Designing a minibinder against S-adenosylmethionine tRNA ribosyltransferase

The target was S-adenosylmethionine tRNA ribosyltransferase from Micrococcaceae.

Target sequence, possibly a single domain: MSAPFRGARSDRHAVNRQSGPKPSGAARSGKSASGPSGPTGKELEAAILELLAARAATSTICPSDAARAVGGEHWRGLMEPVRQAARRLVEAGDVEVTQGGSVVDPATAKGPIRIRKVR

Starting binder: MKKFELGPGMSIEVISDKELRLTANGVTKIATIKNMEKIEKIVEFFRNDFKKLISEGESLSAILNEFYDIMTHPKDYGGFPLNF

All structures and binding effects described here were computed, and none was measured.

1. The swap K52→Q, in the binder's first helix, gave a predicted gain over the starting design. The lysine had grazed target T58 and T60, and the glutamine only brushed T60. Such faint contacts do not explain the result, though shedding a positive charge may have suited an arginine-rich site. This variant became the incumbent, the running best on which further swaps were made.

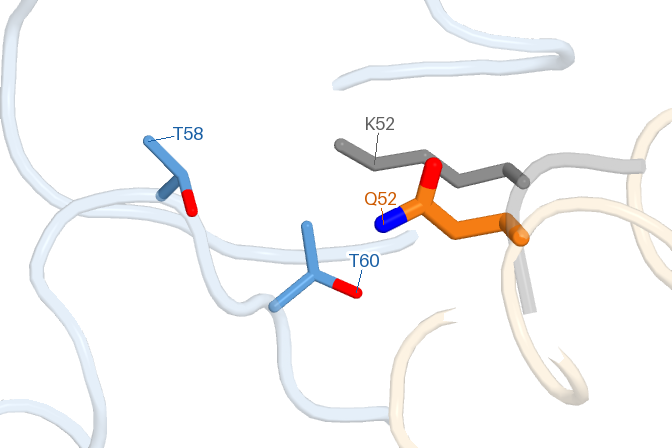
K52→Q beside target T58 and T60, with the old side chain gray, the new one orange and target residues blue. Throughout, dashed lines are the polar contacts of just the one model drawn; the text follows the consensus of the predictions, so the two can differ.

2. With Y77→F, in the loop after the binder's second helix, computed binding went down. The tyrosine had rested against target M79 and P112, with its backbone hydrogen-bonded to target R83. Phenylalanine kept all of that and added target C62, S64 and W75, so the contacts offer no clear reason for the loss. The missing hydroxyl presumably mattered in some other way, and the incumbent kept Y77.

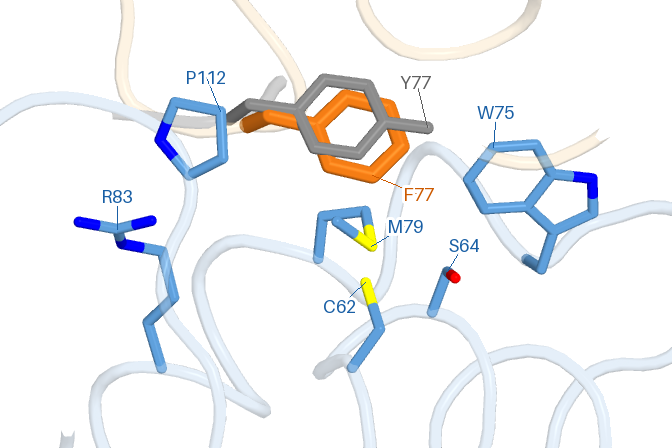
Y77→F among target C62, S64, W75, M79, R83 and P112.

3. H73→F, in the same loop, left predicted affinity about the same. Histidine had lain against target R76, and the phenyl ring reached target W75 as well. The binder shifted: its D69 traded a salt bridge with target R76 for one with R68, and its E66 met target C62. The rearrangement brought no net benefit, so the swap was not kept.

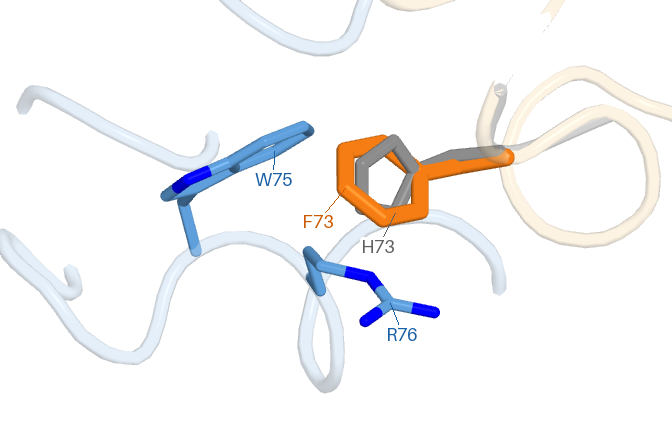
H73→F with target W75 and R76, the old binder laid onto the new pose.

4. Pairing N48→K in the first helix with H73→F sent computed binding up. Binder F73 again lay against target W75 and R76, reasonable partners for an aromatic ring, and binder D69 again switched to target R68. Binder position 48 only skimmed target G100, before and after. Since H73→F alone had been neutral, the lysine seems to have helped, by itself or together with the ring, although its contacts do not show how. Both swaps entered the incumbent.

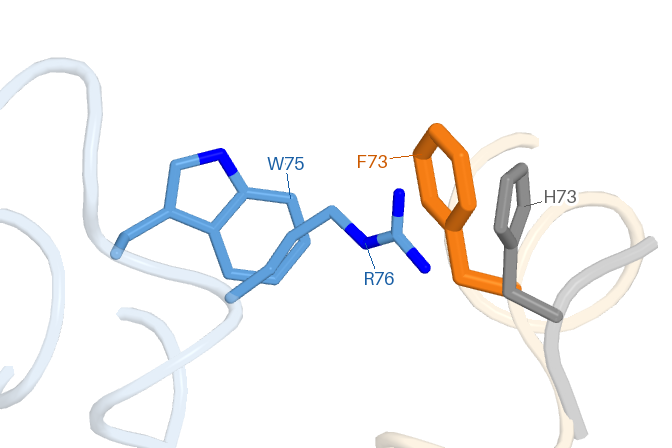
H73→F next to target W75 and R76.

5. The loop swaps D76→P and Y77→R produced a large predicted loss. In the incumbent, D76 formed a salt bridge with target R76, and Y77 nestled among target C62, S64, W75, M79 and P112. The variant could not be placed reliably, so its contacts are unknown. Removing an acid, constraining the backbone and bringing a cation to a mostly nonpolar patch could each have contributed. Neither swap was retained.

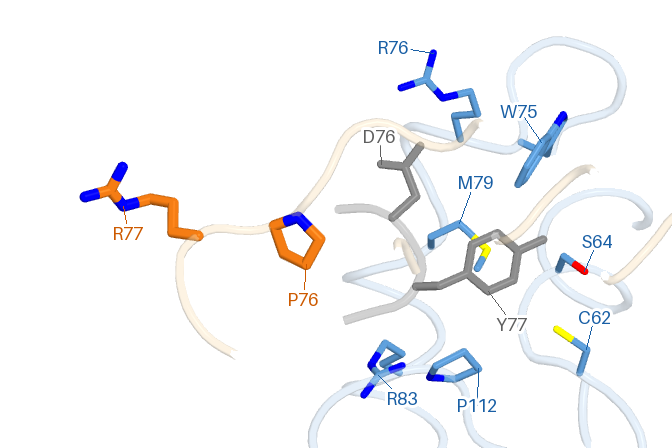
D76→P and Y77→R laid onto the earlier design's pose, near target residues including W75, R76, M79 and P112.

6. Predicted affinity was much lower with D49→L in the first helix and D76→W in the loop. Leucine settled against target R114, which the aspartate had hardly reached. Tryptophan stayed against target R76 and M79 but could not form the salt bridge. Binder L53 also lost target R114, and binder F73 lost target W75. The missing charge pair is a plausible cause, but the two swaps were not separated, and both were dropped.

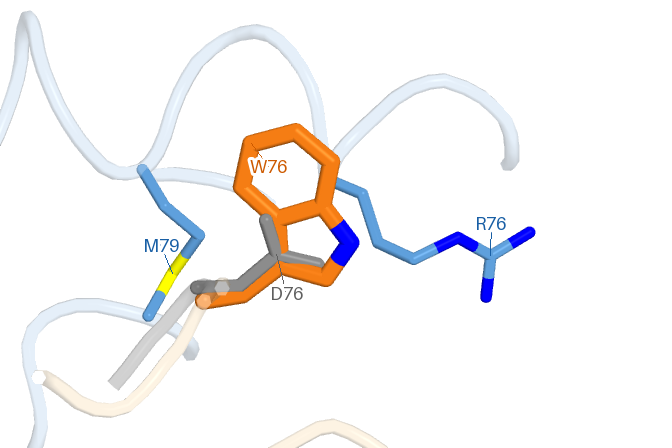
D76→W with target R76 and M79.

7. A variant combining F45→V, K48→Y, Y77→Q and F84→V showed a large predicted loss. In the first helix, V45 still met target P112, and Y48 lay along target G100 and G101. Binder position 84 had no lasting contact either way. Binder Q77 left the tyrosine's patch and only grazed target E80 and R83, while the pose moved and binder E56 lost its hydrogen bonds to target T60. Vacating that patch may have unseated the binder, though no single swap can be blamed. The incumbent stood.

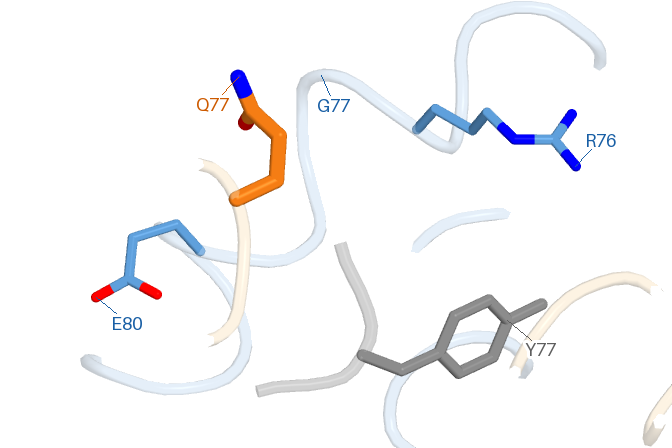
Y77→Q with target R76, G77 and E80, the old binder superimposed on the new pose.

8. On its own, D76→Y drove computed binding sharply down. The ring preserved the aspartate's contact with target R76 and M79, but the salt bridge to R76 vanished, as did the one between binder D69 and target R68. This isolated swap suggests that the position needs a small acidic side chain more than added surface, which also fits the earlier proline and tryptophan variants. D76 stayed.

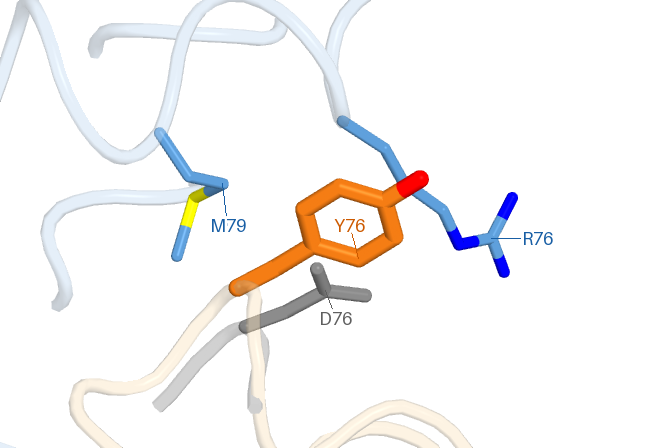
D76→Y beside target R76 and M79.

9. M10→F in the binder's second strand and S61→T in its second helix made no appreciable difference to predicted affinity. Neither position held a persistent contact with the target before or after, which probably accounts for the indifference. The incumbent was unchanged.

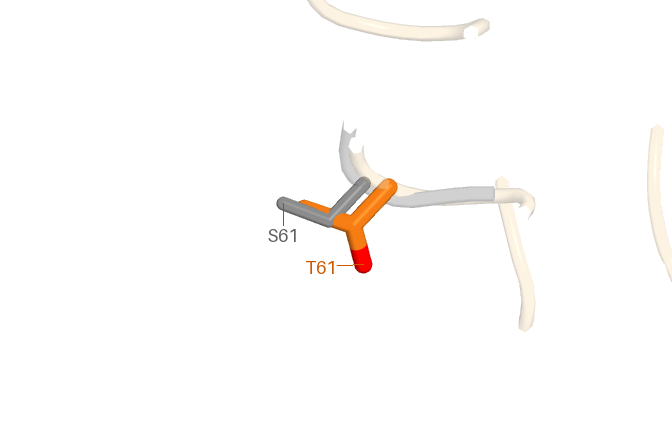
S61→T, with no target residue near enough to draw.

10. Together, L53→K, E66→F, Y77→L and F84→N brought a large predicted loss and were discarded. Binder L53 and E66, on the first and second helices, had both engaged target R114, through nonpolar contact and a salt bridge respectively. Binder Y77 had filled the patch around target M79, while binder F84 had no regular partner. No dependable pose emerged for the variant. Adding a cation and removing an acid beside the arginine was probably unfavorable, as was losing the tyrosine ring.

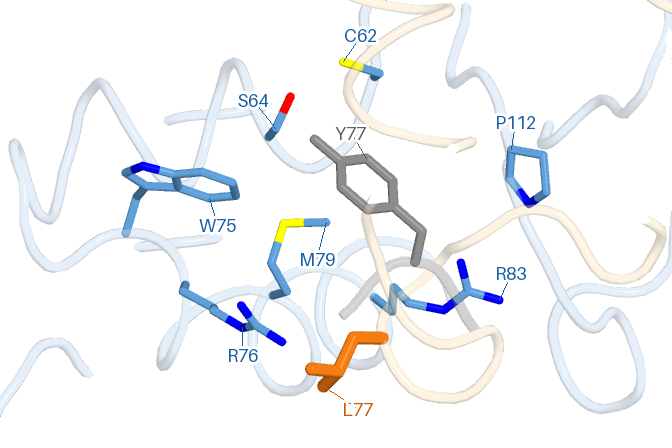
Y77→L among target C62, S64, W75, R76, M79, R83 and P112.

11. Predicted affinity was higher with E37→K, D49→Q, G78→N and L82→E, and all four joined the incumbent. In the binder's loop, G78 had offered only a backbone hydrogen bond to target G111. Asparagine kept it, added hydrogen bonds to the backbone of target A109 and G111, and fitted against target R83 and K110. In the first helix, Q49 turned glancing contacts into a hydrogen bond with the backbone of target G100 and close contact with R114. Binder positions 37 and 82 had no stable target contacts. The two amides look like the main contributors, since they suit exposed loop backbone, but neither was tested alone.

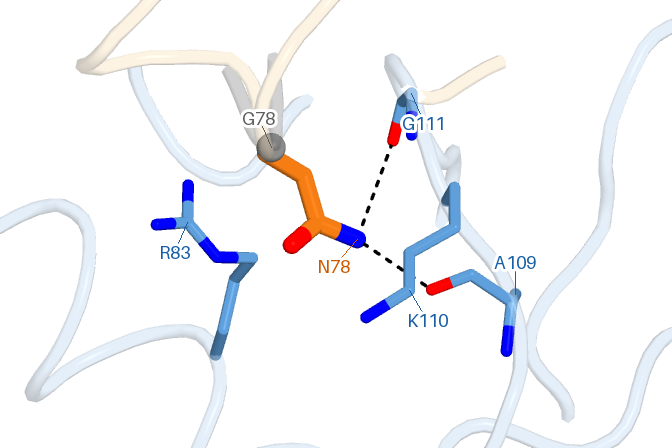
G78→N with target R83, A109, K110 and G111.

12. Computed binding fell steeply with the loop swaps F73→W and F80→W. Binder W73 left target R76 and spread over C62, W75, M79 and P112, overlapping the patch used by binder Y77. Binder F80 had sat against target G111 and P112, whereas W80 only brushed G111. The pose changed, and binder D76 lost its salt bridge with target R76. The larger rings seem to have pushed the loop out of position, and neither was kept.

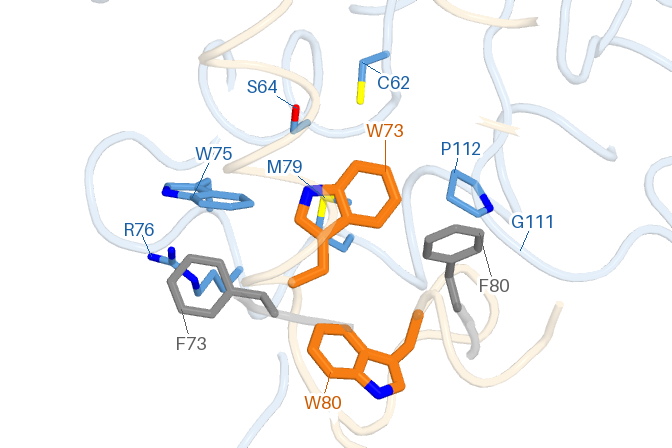
F73→W and F80→W near target residues including W75, R76, M79, G111 and P112.

13. The single swap F80→Y resulted in a predicted loss. Phenylalanine's close fit against target G111 and P112 became marginal, and binder N78 lost target K110, although binder Y77 gained a hydrogen bond to target S64. As with tryptophan, a bigger and more polar ring apparently sat poorly on this stretch of the target. The incumbent retained F80.

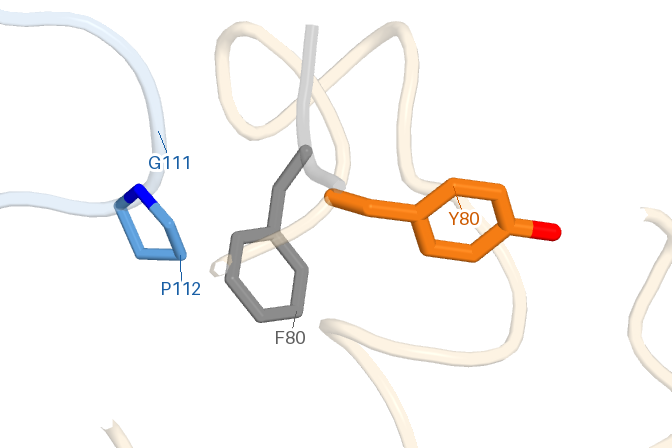
F80→Y beside target G111 and P112.

14. D69→H, Y77→E, N78→Q and F80→Y made predicted affinity much lower. The model found no trustworthy placement, so only the old contacts can guide an explanation. The swaps removed the second-helix acid that paired with target R68, put a charge where tyrosine had met target W75, M79 and P112, and lengthened the amide bonded to target A109 and G111. F80→Y had already been unfavorable alone, and the other changes probably compounded it. None was carried forward.

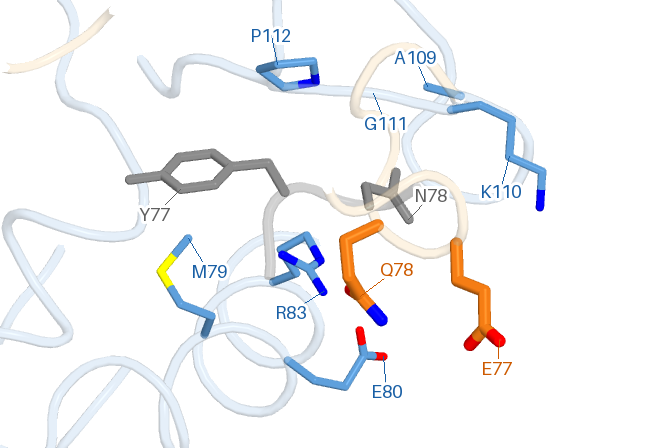
Y77→E and N78→Q laid onto the earlier design's pose, near target residues including M79, R83, A109, G111 and P112.

15. A large predicted loss followed F45→Y, D69→Q, K75→Q and Y77→L, leaving the incumbent in place. Binder F45 and Y77 had both touched target P112, and binder D69 had paired with target R68. Binder K75, in the loop, had sat near the like charge of target R76, so neutralizing it could have eased some repulsion. Any such benefit was apparently outweighed, but the variant's pose was too uncertain to show how.

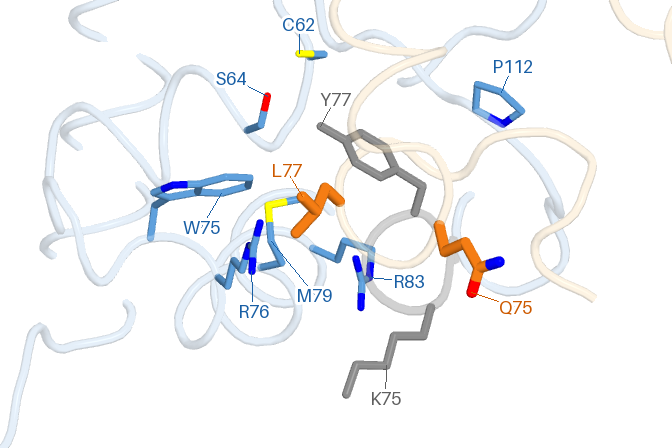
Y77→L and K75→Q near target residues including W75, R76, M79 and P112.

16. With L53→Y in the first helix, computed binding went far down. Tyrosine lay against target R114 as leucine had, but neighboring binder Q49 lost its contact with that arginine. The bulkier ring may have crowded the site, although this modest change in contacts hardly explains so large an effect. L53 remained.

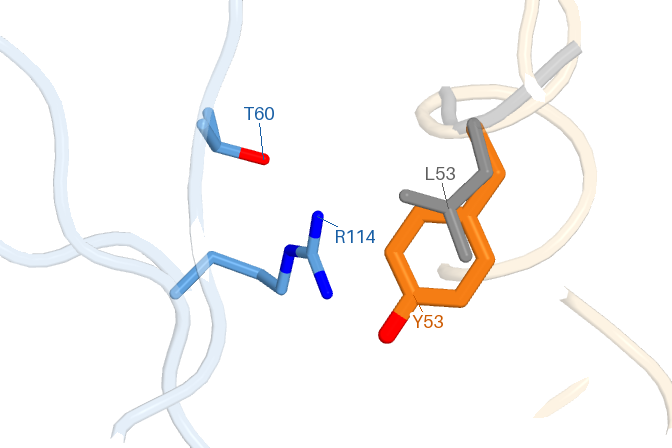
L53→Y with target T60 and R114.

17. Predicted affinity held roughly level with S59→T and G79→K, both in binder loops. Position 59 had no consistent target partner with either residue. The new lysine just reached target K110, where glycine had made no lasting contact. Both positions were probably too peripheral for these swaps to matter, and the variant was set aside.

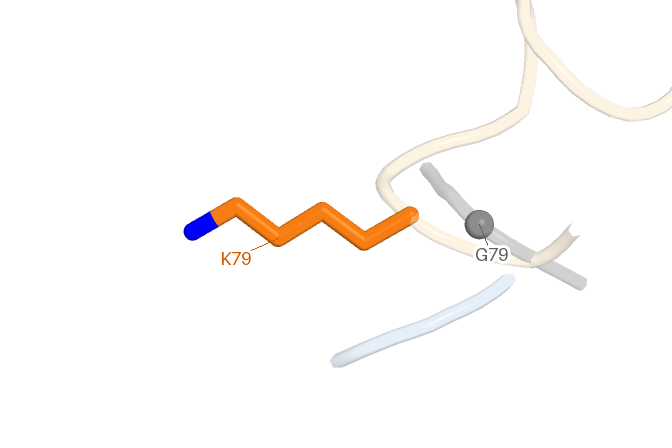
G79→K, with no target residue close enough to be shown.

18. F45→V with Y77→A caused a large predicted loss. Valine maintained contact with target P112, but alanine lost the tyrosine's hold on target W75, M79 and P112. The binder moved, and its Q49 let go of target G100 and R114. New hydrogen bonds from binder Q52 to target G101 and binder T72 to target R76 evidently did not compensate. Emptying the tyrosine's patch is the likeliest explanation, though the valine may share responsibility. Neither swap was adopted.

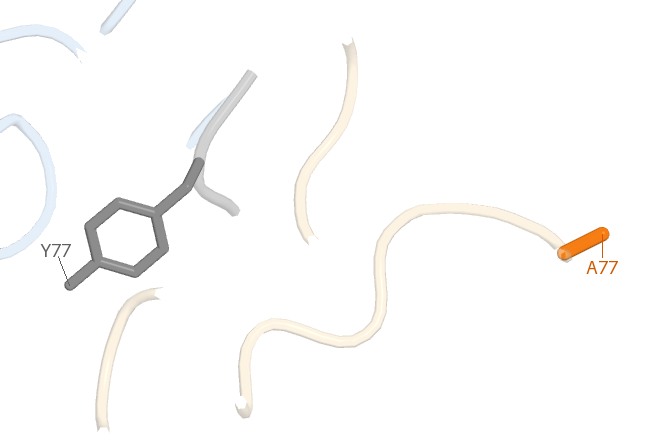
Y77→A with the old binder laid onto the new pose and no target residue within drawing range.

The best design overall was variant 11, whose predicted affinity was much higher than that of the starting binder. It carried E37→K, N48→K, D49→Q, K52→Q, H73→F, G78→N and L82→E, and its interface was modelled with confidence.

Final binder: MKKFELGPGMSIEVISDKELRLTANGVTKIATIKNMKKIEKIVEFFRKQFKQLISEGESLSAILNEFYDIMTFPKDYNGFPENF

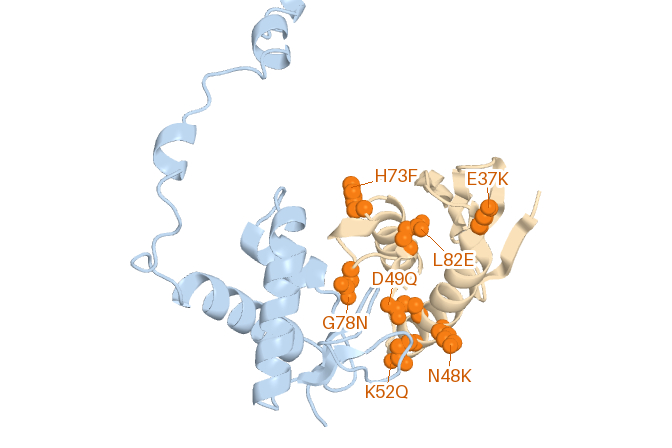
The final complex, with the target pale blue, the binder pale orange and side chains that differ from the start as orange spheres.

Against this target, the predictions favor a binder loop with closely fitted aromatic rings and a well-placed acid. That means tyrosine at binder position 77 against target W75, M79 and P112, aspartate at 76 paired with target R76, and phenylalanine at 80 over target G111 and P112. Single swaps support each of these choices. Phenylalanine at binder position 73, against target W75 and R76, and asparagine at 78, bonded to the backbone of target A109 and G111, also fit, though their predicted gains came only alongside other swaps.

On the binder's helices, the predictions favor leucine at 53 beside target R114 and glutamine at 52 near target G101, with less direct support for glutamine at 49 and lysine at 48. The modelled interface also uses nonpolar binder F45 and I70 against target P112, along with acids at binder positions 56, 66 and 69, which meet target T60, R114 and R68 respectively.

The changes to avoid are replacing binder Y77, even with phenylalanine, trading the charge of D76 for bulk, and putting larger aromatic side chains at 53 or 80. Extra contact alone did not reliably raise computed binding. The favored design kept its salt bridges to the target's arginines and its fit around target P112 while adding hydrogen bonds to the target's loop backbone.